# Side-chain replacements in a minibinder against a YbgC/FadM thioesterase

An arginine projects from the helical part of the binding site, offering a positive charge beside a stretch of β-strand. It belongs to the target, a YbgC/FadM family acyl-CoA thioesterase from Alphaproteobacteria. Every structure and binding effect described here is computed, and none is measured.

Target sequence: MVYHANYLRFMERGRTNHLRLMGAEQHALFAVAQAETPGFAFVVRSMQIDFLKPARMDDVLDVVTWPVAVKGASITLAQEVRRGGDVLVKAEVRVAFISEGRAQPIPKSLRQLMKADMI

Starting binder, a 93-residue minibinder: SRKARAVRRLERLARGRTFKSIDAAKAFADKNDLVWVQASSGALAIGLPGADFEPLANAPPVDPNAKEYELQPVYFTDADGEPDVIFVLVDKQ

The binder's first strand pairs with the target strand from Arg45 to Ile49, while its third helix lies near target His4 and Tyr7. Each trial is compared with the parent sequence, meaning the best design so far.

## Trial 1: Asp52 to Glu

Binder Asp52, in a loop, only grazes target His4 and Asn6. Lengthening it to Glu is predicted to enhance binding. Glu52 forms a salt bridge with target Arg9, probably helped by its extra reach, and binder Glu54 gains packing and a hydrogen bond with target Leu8. This becomes the parent sequence.

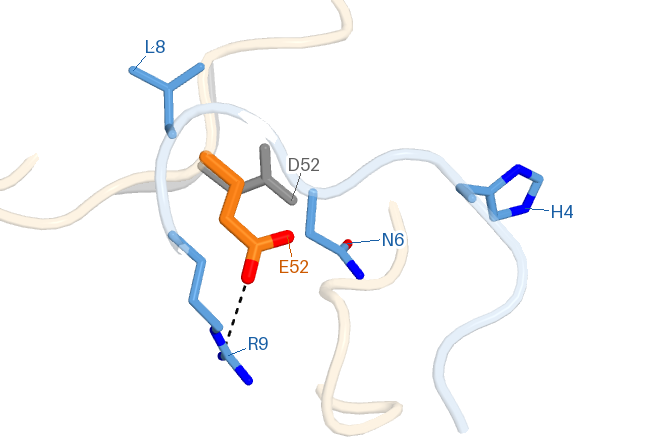
Asp52 to Glu near target His4, Asn6, Leu8 and Arg9, with the old side chain gray, the new one orange and target residues blue. Dashes in these pictures mark polar contacts in a single prediction; a bond that most other predictions lack is treated as absent in the text.

## Trial 2: Ser40 to Asn, Pro49 to Leu

Binder loop residue Ser40 pairs its backbone with target Ile49 and hydrogen-bonds to target Asp50; binder Pro49, in another loop, has no lasting contact. With both replacements, the modelled complex is likely looser. Asn40 keeps serine's contacts and Leu49 meets target Val43, but binder Gln38 loses its hydrogen bond to target Gln48, a possible cost. The pair is not kept.

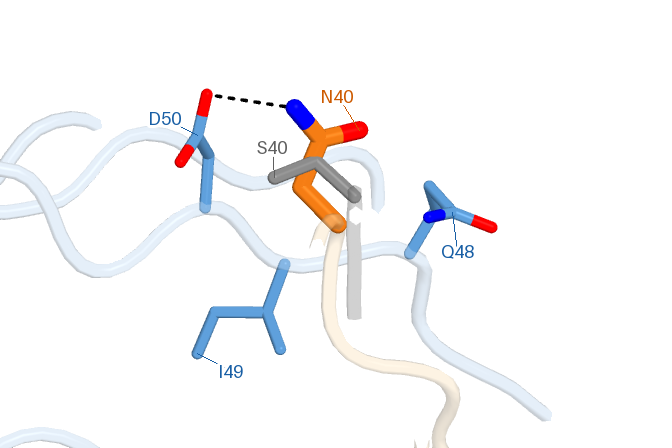
Ser40 to Asn beside target Gln48, Ile49 and Asp50.

## Trial 3: Val35 to Ala, Ser40 to Asn, Pro49 to Leu

The same pair is joined by a replacement of binder Val35, a first-strand residue resting on target Val44. This variant is predicted to bind better. Ala35 and Leu49 both lie against target Arg45, while Asn40 hydrogen-bonds to the backbone of target Phe51 and binder Ala39 touches that residue.

Only Ala35 distinguishes this trial from the previous one, so it makes the difference in this background, perhaps because a smaller side chain lets the strand settle differently. All three replacements enter the parent sequence.

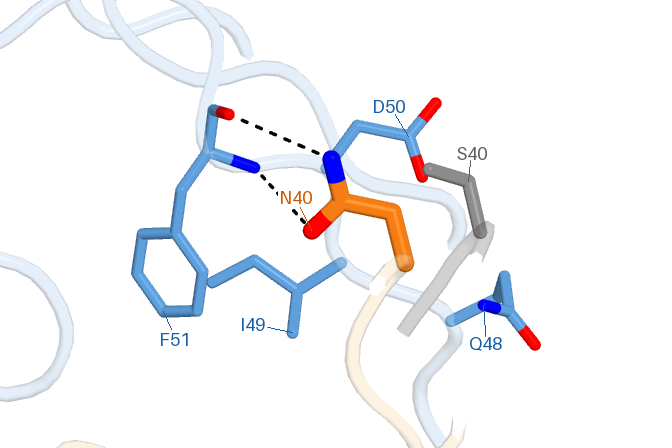
Ser40 to Asn with target Gln48, Ile49, Asp50 and Phe51.

## Trial 4: Asp33 to Glu

In the parent sequence, binder loop residue Asp33 only brushes target Arg45. Glu here is likely a wash for predicted binding. Its contact is equally faint, suggesting that extra length buys little, although the backbone of binder Asp30 gains a hydrogen bond to target Arg45. Asp33 stays.

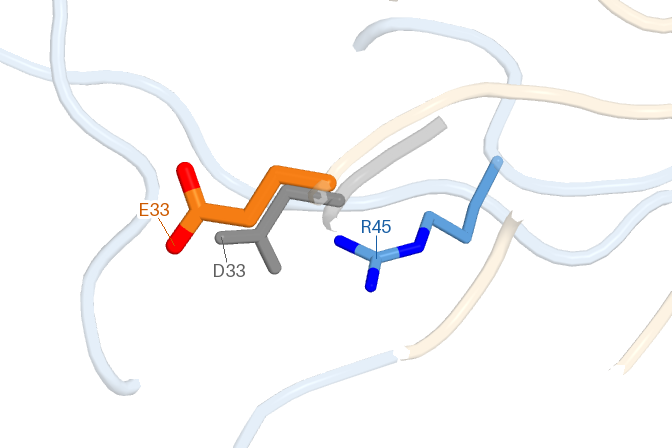
Asp33 to Glu near target Arg45.

## Trial 5: Glu52 to Asp, Gln72 to Glu

Binder Glu52 now scarcely reaches target Arg9, and binder Gln72, on the third strand, has no steady contact. Applied to the parent sequence, these replacements favor binding in the model. Asp52 packs against target Arg9 and forms a salt bridge, binder Glu54 gains contacts with target Asn6 and Leu8, and Glu72 stays clear.

The best acid length at position 52 may depend on its surroundings, which have changed since trial 1, but the two replacements cannot be credited separately. Both are carried forward.

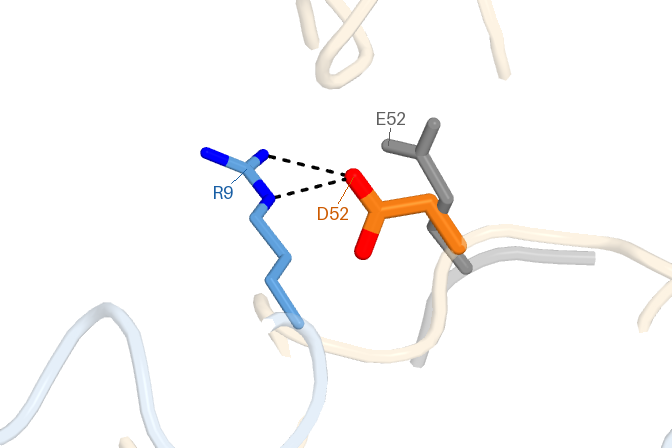
Glu52 to Asp beside target Arg9.

## Trial 6: Asp52 to Tyr, Leu56 to Phe

Binder Asp52 holds the salt bridge to target Arg9, while binder Leu56, in the third helix, skims target Ile49. Weaker binding is computed for the aromatic pair. Tyr52 hardly touches target Leu8, and Phe56 finds no partner. Binder Glu54 takes up a bridge to target Arg9 but loses its hydrogen bond to the target Leu8 backbone. Removing the acid may contribute, and the parent sequence stands.

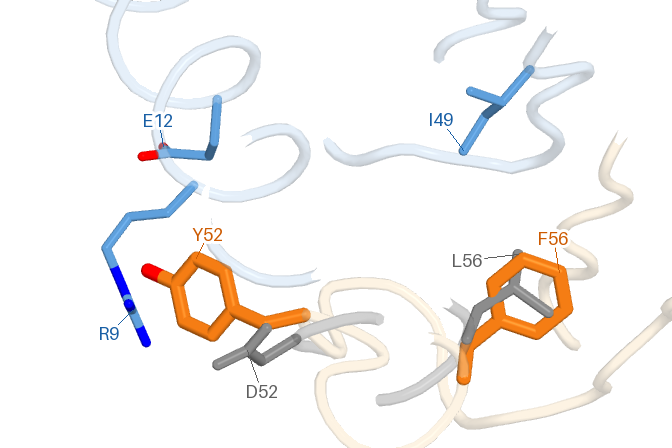
Asp52 to Tyr and Leu56 to Phe, with target Arg9, Glu12 and Ile49.

## Trial 7: Asp30 to Tyr, Gln38 to Arg

Binder Asp30, in the second helix, forms a salt bridge with target Arg94. Binder Gln38 pairs its backbone with target Met47 and Ile49 and lies against target Gln48. Predicted binding is greatly diminished by these replacements. The binder shifts, Tyr30 rests on target Ser46, and Arg38 retains only the pairing with target Ile49. Both the lost bridge and the frayed strand are plausible causes. Neither replacement is kept.

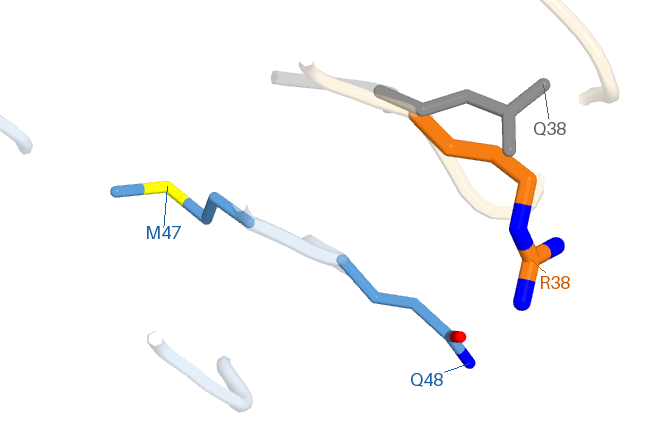
Gln38 to Arg beside target Met47 and Gln48.

## Trial 8: Gly50 to Met, Asp78 to Glu

Binder loop residue Gly50 lightly touches target Val43 and Val44, and binder Asp78, on the third strand, grazes target Arg9. The resulting complex is predicted to be looser. Met50 packs against target Val43, while Glu78 has no lasting contact. These small changes explain little, though the loop may need glycine's flexibility. The parent sequence is retained.

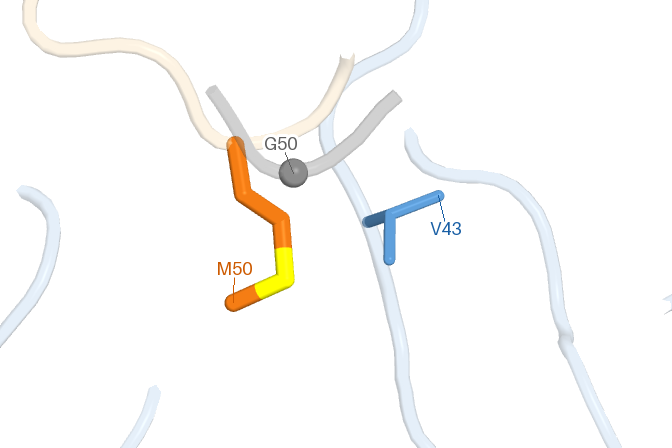
Gly50 to Met near target Val43.

## Trial 9: Glu54 to Arg

Binder Glu54, in the third helix, nestles against target Asn6, Leu8 and Arg9 and hydrogen-bonds to the backbone of target Tyr7, Leu8 and Arg9. The Arg variant is expected to bind worse. Arg54 touches target Ala5 and brings positive charge near target Arg9. A carboxylate can accept hydrogen bonds from the exposed NH groups at the start of a helix, which arginine's side chain cannot, and repulsion probably adds to the cost. Glu54 stays.

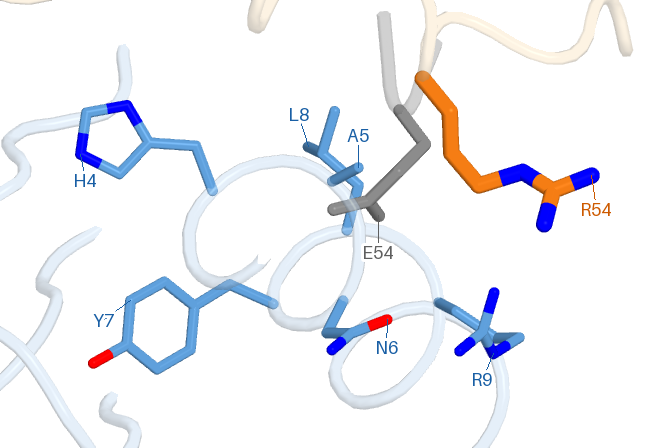
Glu54 to Arg against target His4 through Arg9.

## Trial 10: Asp30 to Leu, Gly50 to Tyr, Glu54 to Asn

Binder Asp30 bridges to target Arg94, Gly50 skims target Val43 and Val44, and Glu54 grips the target's helical backbone. Replacing all three is likely a large setback for modelled binding. Leu30 lies on target Arg45, Tyr50 meets target Val43, and Asn54 holds only target Asn6. The new packing apparently cannot offset losing the interactions of both acids, though individual costs are unresolved. The variant is dropped.

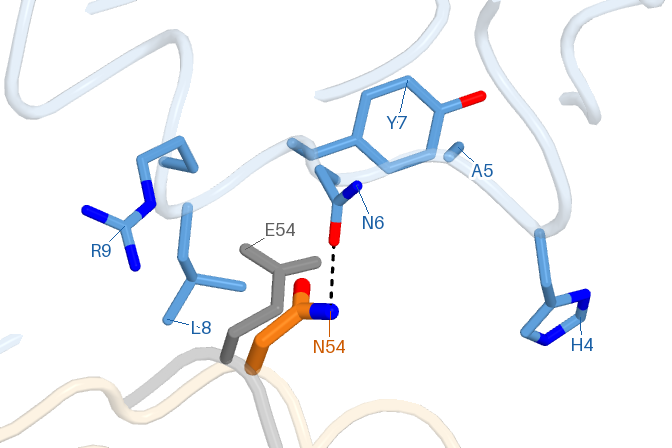
Glu54 to Asn against target His4 through Arg9.

## Trial 11: Phe53 to Tyr

Binder Phe53, in a loop, makes only glancing contact with target Leu8. Adding tyrosine's hydroxyl disfavors binding in the prediction. Tyr53 touches the same residue just as lightly, so the contacts offer no explanation. Phe53 remains.

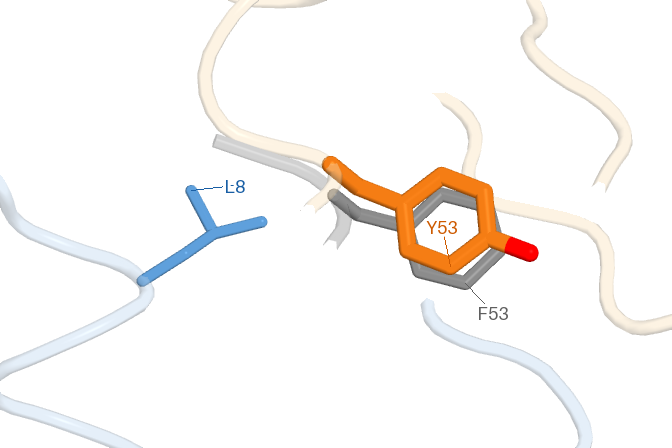
Phe53 to Tyr near target Leu8.

## Trial 12: Asn40 to Arg, Thr77 to Trp

Binder Asn40 pairs with target Ile49, rests on target Asp50 and hydrogen-bonds to the target Phe51 backbone. Binder Thr77, on the third strand, brushes target Arg9. Much weaker binding is computed for this pair. Arg40 gains a salt bridge to target Asp50 but loses the bond to Phe51, and Trp77 makes no steady contact. That lost bond may matter, or bulky tryptophan may disturb the binder itself. Both are discarded.

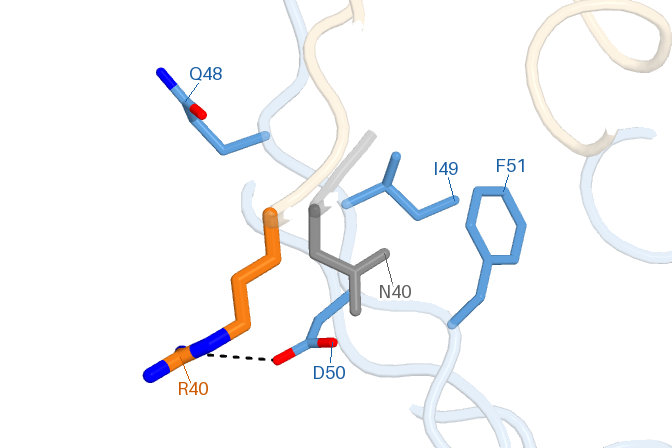
Asn40 to Arg with target Gln48, Ile49, Asp50 and Phe51.

## Trial 13: Val37 to Ala

Binder Val37, midway along the first strand, packs against target Met47. Trimming it to Ala diminishes predicted binding. Ala37 scarcely reaches the methionine, and new contacts from binder Asp30 and Ala57 do not compensate. Valine probably supplies both useful hydrophobic bulk and a preference for strand geometry, and it is retained.

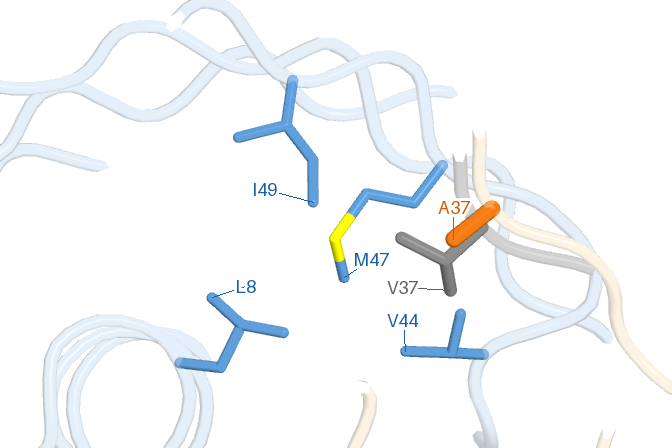
Val37 to Ala among target Leu8, Val44, Met47 and Ile49.

## Trial 14: Leu34 to Ile, Phe76 to Gln

Binder Leu34, in a loop, grazes target Arg45, and binder Phe76, on the third strand, grazes target Arg9. The modelled complex is likely no different in strength after both replacements. Ile34 remains marginal, Gln76 has no lasting contact, and binder Leu49 picks up target Ala96. Both positions seem peripheral. The parent sequence is unchanged.

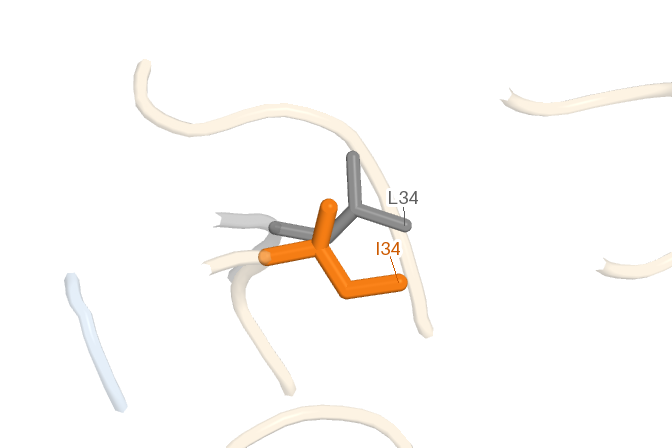
Leu34 to Ile, with no target residue close enough to be drawn.

## Trial 15: Phe53 to Tyr, Phe76 to Glu

Binder Phe53 and Phe76 lightly touch target Leu8 and Arg9, respectively. This variant is predicted to bind about as well as the parent sequence. Tyr53 still brushes target Leu8, and Glu76 finds no steady partner. Since Tyr53 alone fares worse, Glu76 may offset it, perhaps through long-range attraction to target Arg9, but no contact shows this. Neither is adopted.

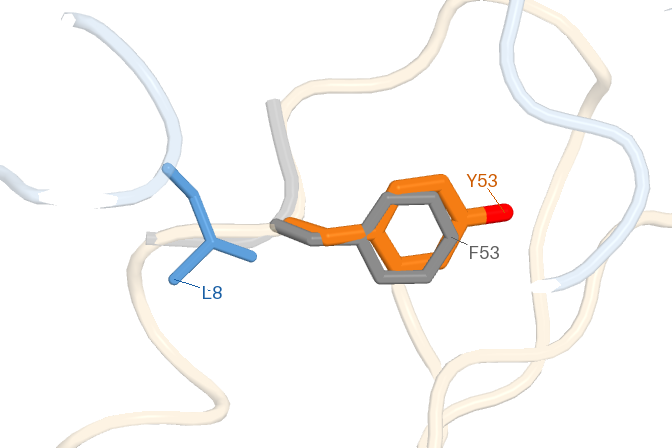
Phe53 to Tyr beside target Leu8.

## Trial 16: Ala39 to Thr, Leu49 to Pro, Glu54 to Ser

Binder Ala39, on the first strand, rests on target Phe51, Leu49 lies on target Arg45, and Glu54 bonds to the target's helical backbone. Together the replacements are a major predicted setback. Thr39 contacts target Gln48 and Ile49, Pro49 meets target Val43, and Ser54 merely skims target Ala5 and Leu8. Binder Asn40 also loses its bond to target Phe51. Serine's short reach fits the other losses at position 54, but the blame may be shared. None is kept.

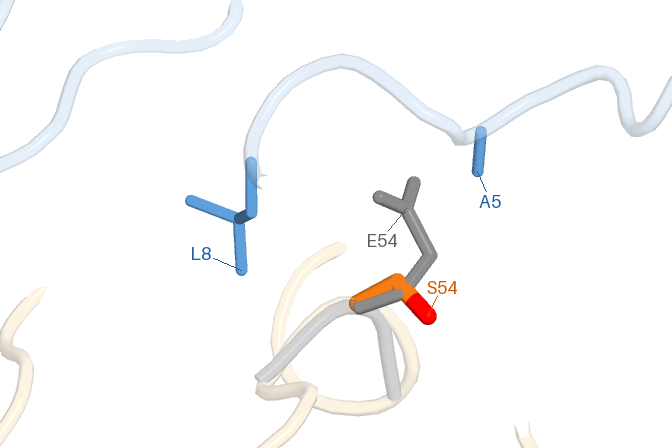
Glu54 to Ser near target Ala5 and Leu8, with the old binder laid onto the new pose.

## Trial 17: Ala35 to Val, Asn40 to Ser, Leu49 to Asp

Binder Ala35 and Leu49 both lie against target Arg45, and Asn40 bonds to the target Phe51 backbone. Applied together, the replacements disfavor modelled binding. Val35 touches target Val44 and Arg45, Asp49 bonds to the target Val44 backbone, and Ser40 bonds to target Asp50 instead of Phe51. Binder Gln38 and Ala39 lose their packing. This suggests a partial undoing of the arrangement from trial 3, and the parent sequence stands.

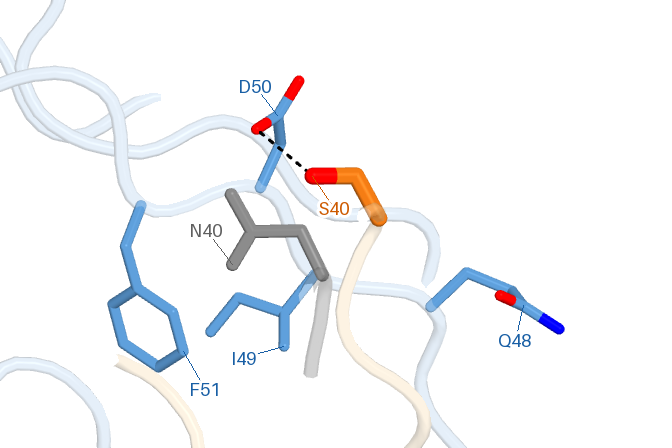
Asn40 to Ser with target Gln48, Ile49, Asp50 and Phe51.

## Trial 18: Trp36 to Leu, Gln38 to Ser

Binder Trp36 pairs its backbone with target Arg45 and Met47 and covers target Ser46, while its strand neighbor Gln38 packs against target Gln48. Far weaker binding is computed for the smaller side chains. Backbone pairing survives and Ser38 hydrogen-bonds to target Gln48, but both packing contacts disappear. Strand pairing apparently needs side-chain support, although the two losses cannot be separated. The variant is set aside.

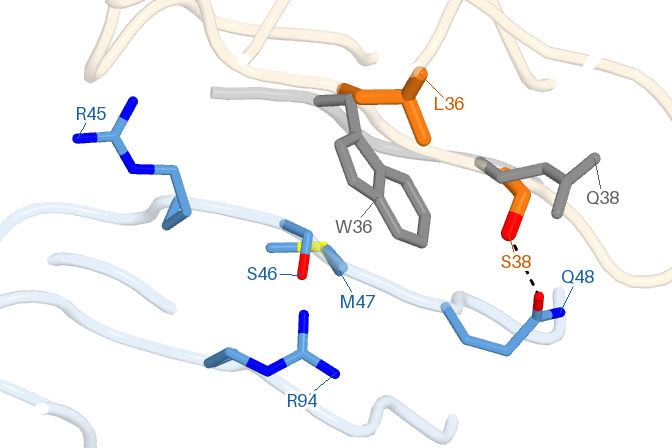
Trp36 to Leu and Gln38 to Ser, with target Arg45 through Gln48 and Arg94.

## The final design

The best design comes from trial 5. It differs from the start by Val35 to Ala, Ser40 to Asn, Pro49 to Leu and Gln72 to Glu, with position 52 back at Asp. It is predicted to bind far better than the starting binder, through a confidently modelled interface.

Final sequence: SRKARAVRRLERLARGRTFKSIDAAKAFADKNDLAWVQANSGALAIGLLGADFEPLANAPPVDPNAKEYELEPVYFTDADGEPDVIFVLVDKQ

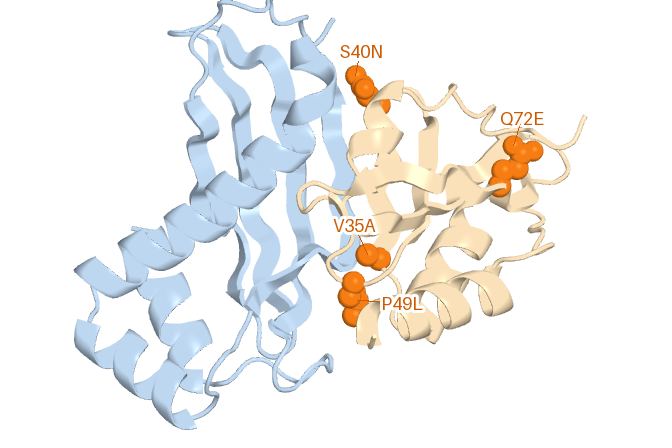
The final complex, with the target pale blue, the binder pale orange and side chains that differ from the start as orange spheres.

## What this target wants from a binder

The predictions favor a binder strand paired with target Arg45 to Ile49 and supported by side chains: large Trp36 over target Ser46, hydrophobic Val37 against target Met47, and Gln38 along target Gln48. Small Ala35 works in combination with Leu49 on target Arg45 and Asn40 at the target Phe51 backbone.

They also favor acids facing the target's arginines, with binder Asp30 at target Arg94, Asp33 near target Arg45, and Asp or Glu at position 52 for target Arg9, depending on context. Binder Glu54 bonds to the target's helical backbone, and every variant lacking it fares worse.

The predictions argue against positive charge at binder position 54, smaller side chains across positions 36 to 38 and, more tentatively, bulk at position 50. A new hydrophobic contact or salt bridge is no guarantee of tighter predicted binding, especially when it comes at the expense of hydrogen bonds to the target's backbone.